The starting design is a nanobody (VHH) directed at a ribosomal subunit interface protein from an unclassified Bacteriovorax.

Target sequence: MLNYSLSYHHVDHSKSFEKYLLNKLENMNRLMGNVGSVNLVADRNGQEFSFSARVNGKNGKFYSKADSANVYQAASKVMSRVKAWLQLHK

Starting nanobody: QVQLVESGGGLVQPGGSLRLSCVASGFTSVTVQMNWFRQAPGKEREFVAGVVWFSGRTYYADSVKGRFTVSRDDAKNTVYLQMNSLKPEDTGVYYCKRNGFSPSDNLWGQGTQVTVSS

Modelled complex:
């Protein structure tokens, strides 16, 4: 079973952020053939957001985390690293 | 109001076919996956087949691979399960589950009965 999720910790749910993340996943969908799960976390510590991704699949596991005052910036950094990792392990 | 409505269940002989439908309506959050589960009497619900909505990529339980096909119609917000070569062990209530990104956006349908018996 494939499992995609986003968890919010100390961060309000945002439909705009979810659409942003969905667009990022769609742009790399051709690389996702061996992916079993993608678990995303948005968190807040004081004035700073963190975003992380955990990817599990047939070709291995990958984890990345980034911090920023802007949750979109943190997510952009992490999703770019996920894409780069998938390109190396396709 | 948000709804998932399954249909297409019924009684069929072994080797027969059924096509289930699940129509989603009223959702304002993004749909990430649409999945089919089934539950036989006295057992836990088990995954059957699913589709990742944004890519169309499909997944199947080993017990149904080659016999069942999941598909979607994005314009109608509908997911289908084509069930071929049905066996008595496929008997159960089939549920559609819609997943968003957050568990609070997930919803189960009411279920539709599938009975495979000679």
């Amino acid at each position: 079973m494939l499992n995609y999720s986003l968890s919010y910790h100390h961060v309000d749910h945002s439909k705009s952020f979810e659409k942003y993340l969905l667009n990022k996943l769609e742009n790399m969908n051709r690389l996702m053939g061996n992916v079993g799960s993608v678990n995303l976390v948005a968190d807040r510590n004081g004035q700073e957001f963190s975003f992380s991704a955990r990817v599990n699949g047939k070709n291995g596991k990958f984890y990345s985390k980034a911090d920023s005052a802007n949750v979109y910036q943190a997510a952009s950094k992490v999703m770019s690293r996920v894409k780069a990792w998938l390109q190396l392990h396709k | 109001q948000v709804q998932l409505v399954e249909s297409g269940g019924g009684l069929v002989q072994p080797g027969g076919s059924l096509r289930l439908s699940c129509v989603a309506s009223g959702f304002t959050s993004v749909t990430v996956q649409m999945n089919w589960f089934r539950q036989a009497p006295g057992k836990e619900r088990e995954f059957v087949a699913g589709v990742v909505w944004f890519s169309g990529r499909t997944y199947y339980a080993d017990s149904v691979k080659g016999r069942f096909t999941v598909s979607r119609d994005d314009a109608k917000n509908t997911v289908y399960l084509q069930m071929n070569s049905l066996k008595p062990e496929d008997t159960g209530v089939y549920y559609c589950k819609r997943n968003g990104f957050s568990p609070s956006d997930n919803l189960w349908g009411q279920g539709t009965q599938v009975t495979v018996s000679s």

Numbering is sequential along each chain, with no antibody scheme. All structures and outcomes here come from prediction, not measurement, and real binding may differ.

The binder covers the target's N-terminus, its first strand and an adjacent helix. In CDR3, F101 lies between strand and helix, with a backbone hydrogen bond to target L6. CDR1 and CDR2 span target L2, Y4 and the helix, while framework F47 rests on target M1. This design is the first lead, and each step mutates the current lead.

## Step 1: Position 54

Binder F54 lies against target Y4, L22, L25 and E26. Is a colleague right to expect weaker binding from F54->L?

No, predicted binding is comparable, and the lead stays. Leucine touches target L22 and N23. Binder R57 and Y59 lose contacts while V30 gains some on the helix, perhaps an even trade.

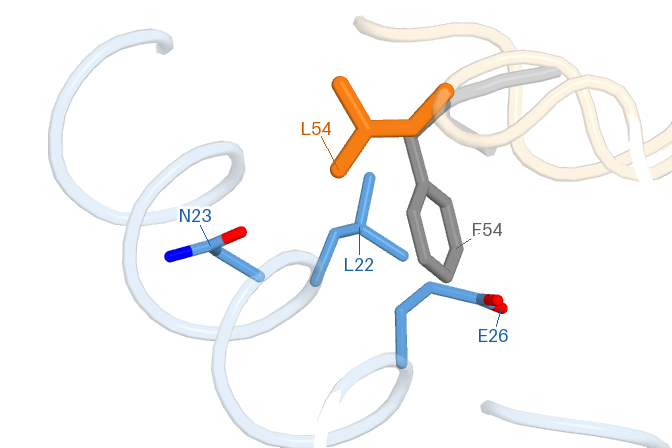
F54->L beside target L22, N23 and E26, with the old side chain (overlaid on the new pose) gray, the new one orange and target residues blue. The close-ups each come from a single predicted structure, whose polar contacts are dashed; the description keeps to bonds found in a majority of the models.

## Step 2: Position 52

Binder V52 touches target L2 and Y4. Is V52->D deleterious to predicted binding?

Yes, and it is dropped. No reliable pose emerges, plausibly because burying a carboxylate against hydrophobic side chains is costly.

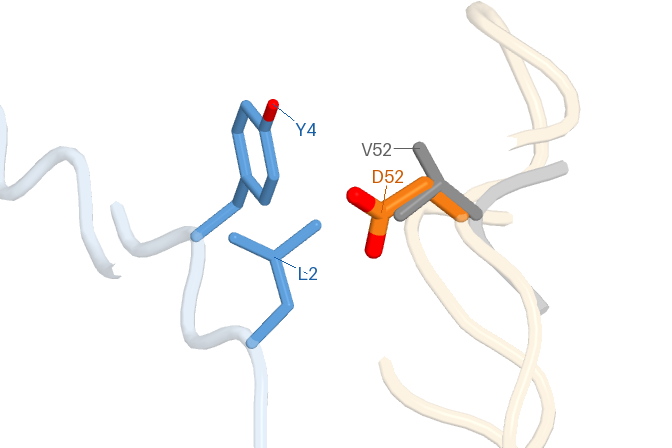
V52->D overlaid on the earlier pose, near target L2 and Y4.

## Step 3: Positions 32 and 57

Binder V32 touches target Y4, and binder R57 hydrogen-bonds to the backbone of target M32. Does V32->L + R57->E make the modelled association less stable?

Yes, so the lead stands. The placement becomes uncertain. Glutamate cannot donate arginine's hydrogen bond, but either mutation could be responsible.

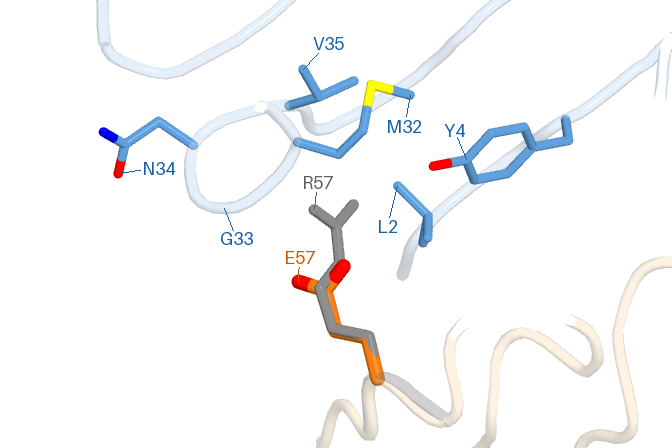
R57->E overlaid on the earlier pose, near target M32, G33 and N34.

## Step 4: Position 102

Binder S102 grazes target L6 and H13. Would you keep S102->I or drop it?

Keep it: predicted binding improves, making this the current lead. Isoleucine settles against target L6, Y8 and H13, probably covering hydrophobic surface that serine leaves open. Binder F101 also reaches target L40, and binder D105 no longer sits near the like-charged target E18.

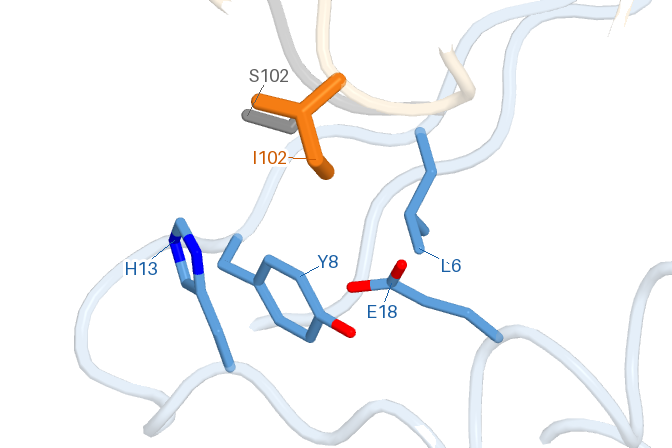
S102->I among target L6, Y8, H13 and E18.

## Step 5: Position 52

Binder V52 now rests on target L2. Suppose V52->T were introduced: what would happen?

Predicted binding weakens sharply, with no dependable pose, and the mutation is discarded. Threonine nearly matches valine in shape, so its polar hydroxyl is the likely problem.

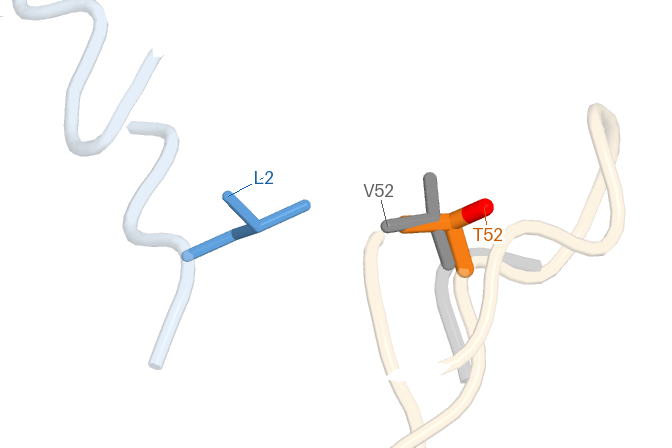
V52->T overlaid on the earlier pose, beside target L2.

## Step 6: Position 32

Binder V32 contacts target Y4. Is a colleague right that V32->M binds more poorly?

No, predicted binding is about equal, and the lead keeps valine. Methionine retains target Y4 and adds L22, suggesting room for a flexible chain but little reward.

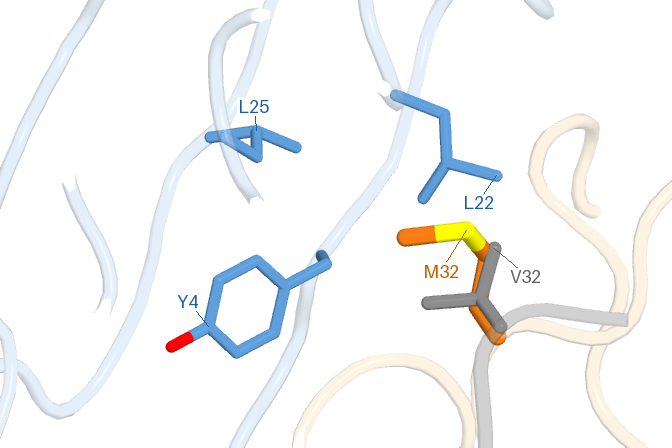
V32->M near target Y4, L22 and L25.

## Step 7: Positions 31 and 54

Binder T31 has no consistent contact, while F54 meets target Y4, L22, L25 and E26. Is T31->I + F54->I deleterious?

No, it is predicted to be advantageous, and both join the lead. Binder I31 brushes target L22, I54 lies along target K19, N23 and E26, and V30 gains target K15, E18 and K19. Closer seating on the helix may explain the gain, though neither mutation is isolated.

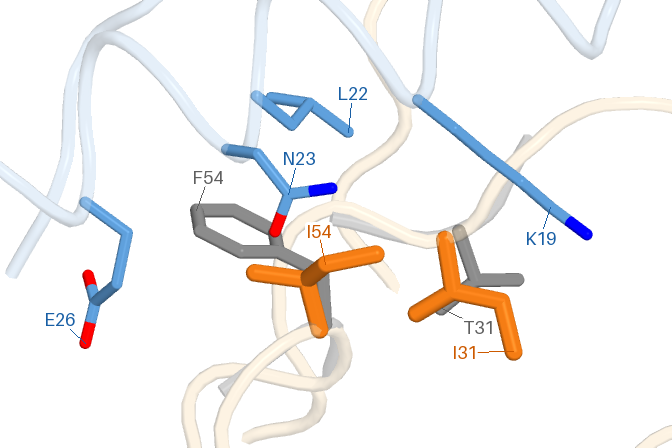
T31->I + F54->I near target K19, L22, N23 and E26, with the old binder overlaid.

## Step 8: Positions 57 and 102

Binder R57 now forms a salt bridge with target E26 and touches N29, while binder I102 contacts target L6 and Y8. Does R57->N + I102->V destabilize the association?

Yes, greatly in the prediction, and the pair is dropped. No trustworthy pose remains. Neutral asparagine cannot form the salt bridge, a plausible but unseparated cause.

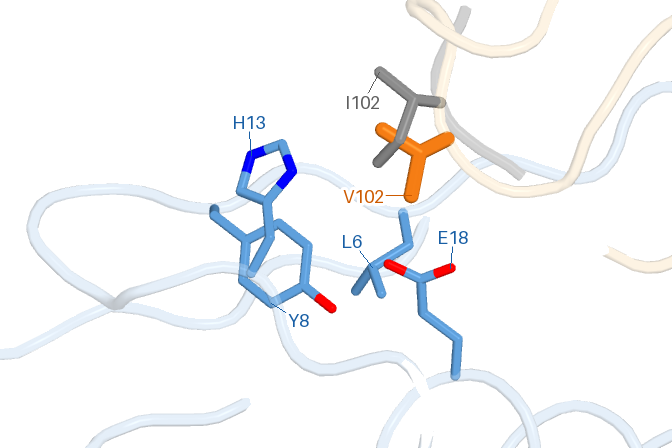
I102->V near target L6, Y8, H13 and E18.

## Step 9: Positions 54 and 102

Binder I54 lies on target K19, N23 and E26, and binder I102 on target L6 and Y8. Would you keep I54->F + I102->S?

Drop it: predicted binding suffers. Phenylalanine regains its old contacts, but serine only skims target L6 and H13, and binder S55 loses a hydrogen bond to target E26. Thinner packing at 102 probably contributes, consistent with step 4.

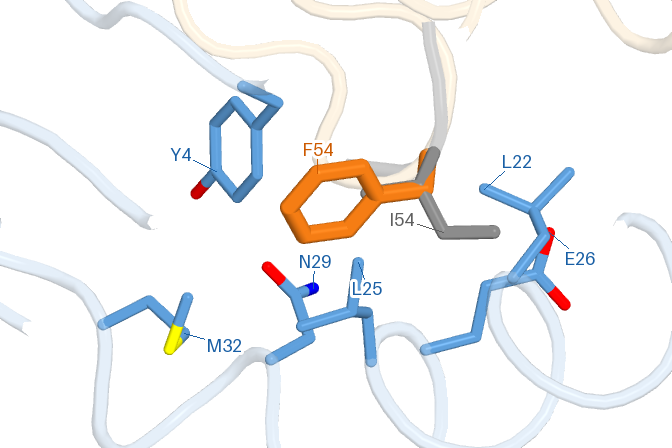
I54->F near target Y4, L22, L25 and E26, with the old binder overlaid.

## Step 10: Positions 54 and 101

Binder I54 rests on the helix, and F101 touches target Y4, S5, L6, E18, L21, L22 and L40. What would I54->F + F101->L do?

Predicted binding falls steeply, so the lead holds. Leucine keeps the backbone hydrogen bond but reaches only target L6, E18 and L21. It probably underfills the groove, although F54, back against target Y4 and L25, may share the cost.

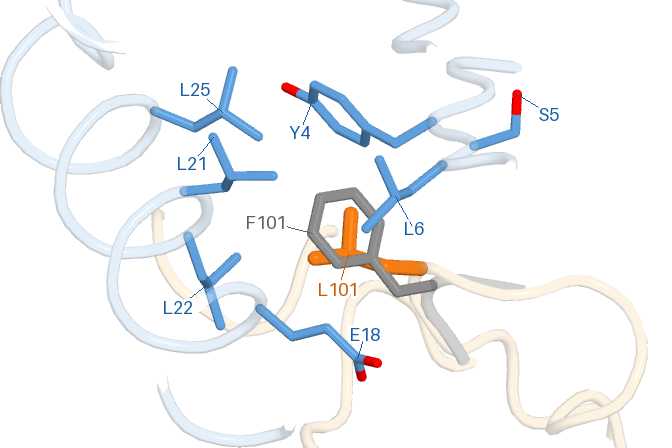
F101->L among target Y4, L6, E18, L21 and L22.

## Step 11: Positions 32 and 102

Binder V32 now touches target L22, and binder I102 covers target L6 and Y8. A colleague expects V32->L + I102->S to bind more poorly; do you agree?

The prediction agrees, by a wide margin, and the pair is dropped. The pose is unresolved. Serine presumably gives up packing, and leucine's branching may fit less well than flexible methionine.

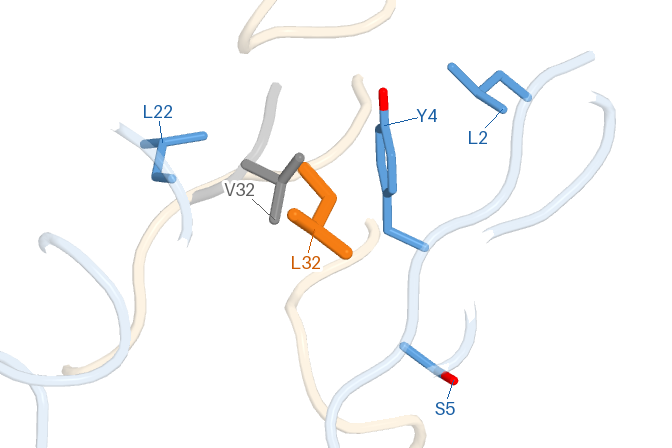
V32->L near target L2, Y4 and L22.

## Step 12: Positions 57 and 101

Binder R57 pairs with target E26, and binder F101 fills the groove beside target L6. Is R57->F + F101->L deleterious?

Yes, severely in the model, and neither is kept. No clear pose forms, possibly because charge pairing and groove packing are lost together.

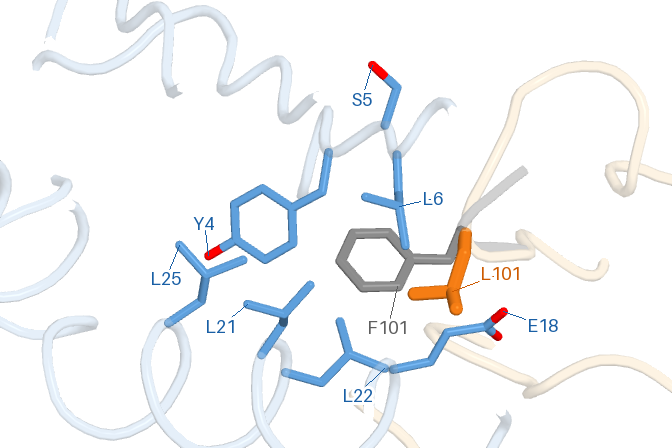
F101->L overlaid on the earlier pose, near target Y4, L6, L21 and L22.

## Step 13: Positions 52 and 99

Binder V52 contacts target L2, which binder N99 just brushes. Does V52->I + N99->I make the association less stable?

Yes, much less in the prediction, so the lead stays. Binder I52 only grazes target E26, I99 finds no lasting partner, and Q33 loses its packing against target L2. The fit around L2 seems disturbed, by either mutation or both.

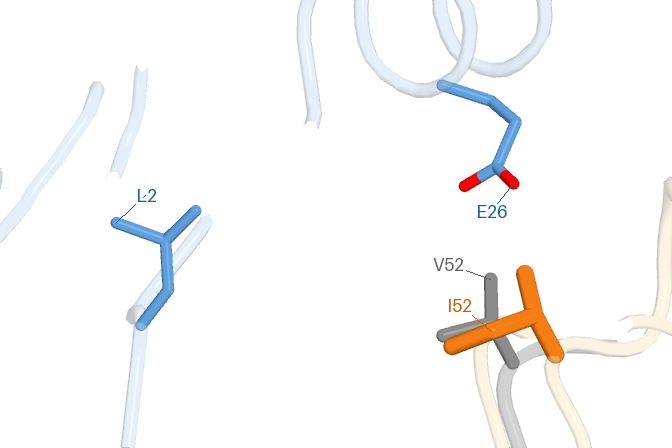
V52->I near target L2 and E26.

## Step 14: Position 103

Binder P103 sits against target S5. Would you keep P103->H or drop it?

Keep it: computed binding improves, and it enters the lead. Histidine touches the same residue, so the contacts do not explain the gain.

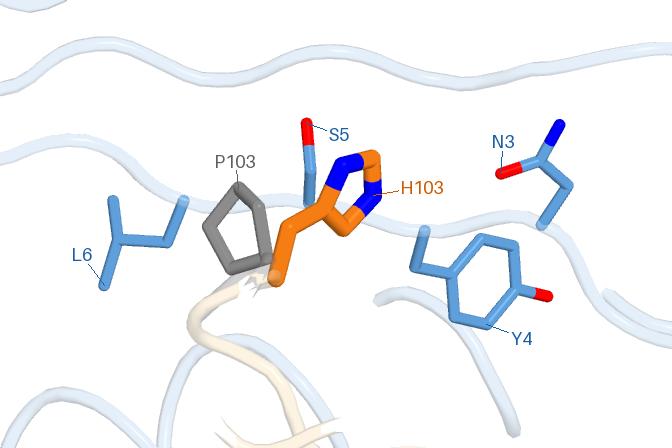
P103->H beside target N3, Y4, S5 and L6.

## Step 15: Positions 35 and 55

Binder N35 lightly touches target M1, and binder S55 hydrogen-bonds to target E26. Suppose N35->Y + S55->T were introduced: what follows?

Binding is predicted to weaken greatly, and both are discarded. Tyrosine presses on target M1, threonine touches target E26 without the hydrogen bond, and binder V32, Q33 and V52 all lose packing on target L2. The added bulk may displace the N-terminus.

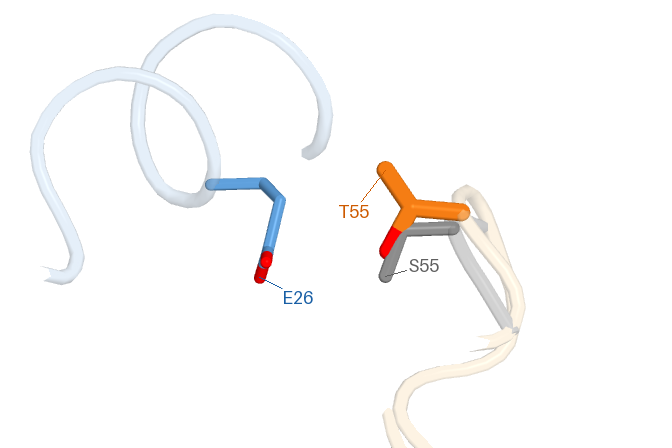
S55->T beside target E26.

## Step 16: Positions 27 and 102

Binder F27 skims target K15, and binder I102 contacts target L6 and Y8. Is a colleague right that F27->L + I102->V binds more poorly?

No, it is predicted to bind more strongly and becomes the current lead. Leucine makes no stable contact, while valine retains target L6 and Y8 and adds E18. Credit cannot be divided, but valine is tolerated here, pointing suspicion at R57->N in step 8.

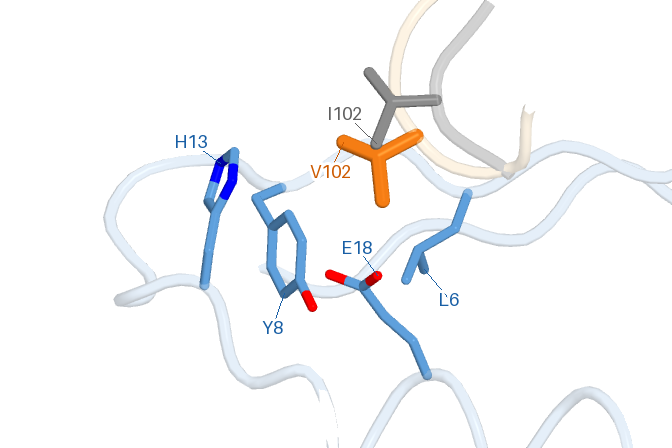
I102->V among target L6, Y8, H13 and E18.

## Step 17: Positions 57 and 101

Binder R57 bridges to target E26, and binder F101 lies between strand and helix. Is R57->W + F101->W deleterious?

Yes, heavily in the prediction, and the pair is dropped. No convincing pose appears. The salt bridge becomes impossible, and tryptophan may also overfill the groove.

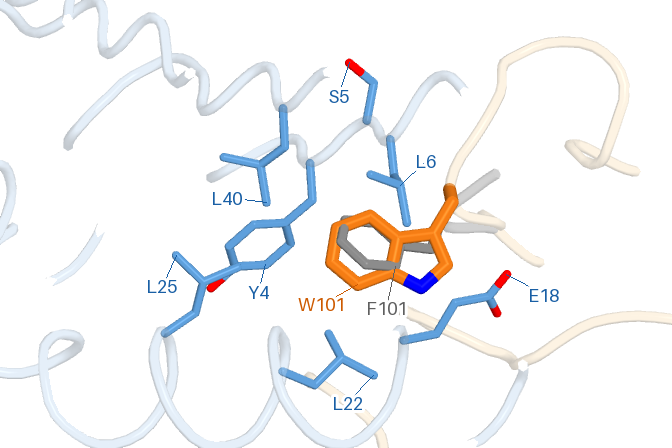
F101->W among target Y4, L6, E18, L22 and L40.

## Step 18: Positions 57 and 100

Binder R57 pairs with target E26, and binder G100 brushes target Y4. Does R57->Y + G100->L destabilize the association?

Yes, the predicted loss is large, and the lead stands. The binder's position is uncertain. Tyrosine lacks the charge, and replacing glycine may distort the loop carrying F101.

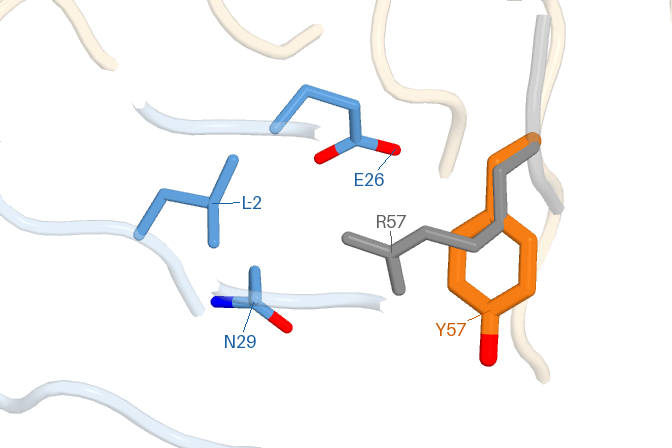
R57->Y overlaid on the earlier pose, near target L2, E26 and N29.

## What the predictions favor

The best design carries F27->L + T31->I + F54->I + S102->V + P103->H. It has a confidently modelled interface and is predicted to bind far better than the start.

Final sequence: QVQLVESGGGLVQPGGSLRLSCVASGLTSVIVQMNWFRQAPGKEREFVAGVVWISGRTYYADSVKGRFTVSRDDAKNTVYLQMNSLKPEDTGVYYCKRNGFVHSDNLWGQGTQVTVSS

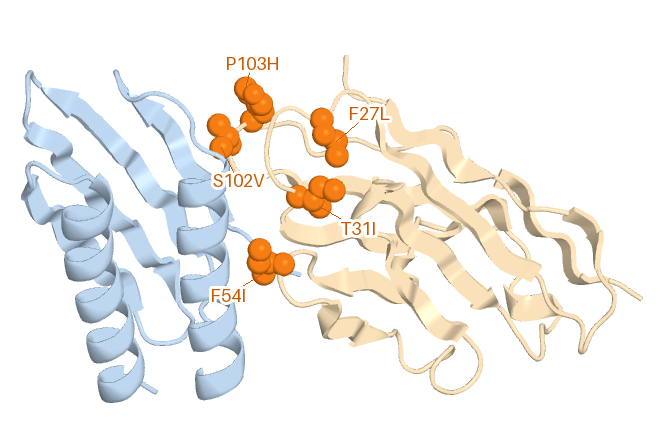
The final complex, target pale blue and binder pale orange, with side chains that differ from the start as orange spheres.

The predictions favor phenylalanine at binder 101, filling the groove between strand and helix and hydrogen-bonding to target L6 by its backbone. Beside it, 102 suits valine or isoleucine against target L6 and Y8. Histidine is preferred to proline at 103, for unclear reasons.

Along the helix, binder V30 and I54 supply aliphatic packing, while S55 and R57 give target E26 a hydrogen bond and a positive partner. Target M1 and L2 are held by binder V32, Q33, N35, F37, F47 and V52.

The clearest things to avoid are polar residues at binder 52 and serine at 102. Replacing R57, resizing F101, placing leucine at 32 and adding bulk near the target's N-terminus also look unfavorable, though that evidence comes only from paired mutations.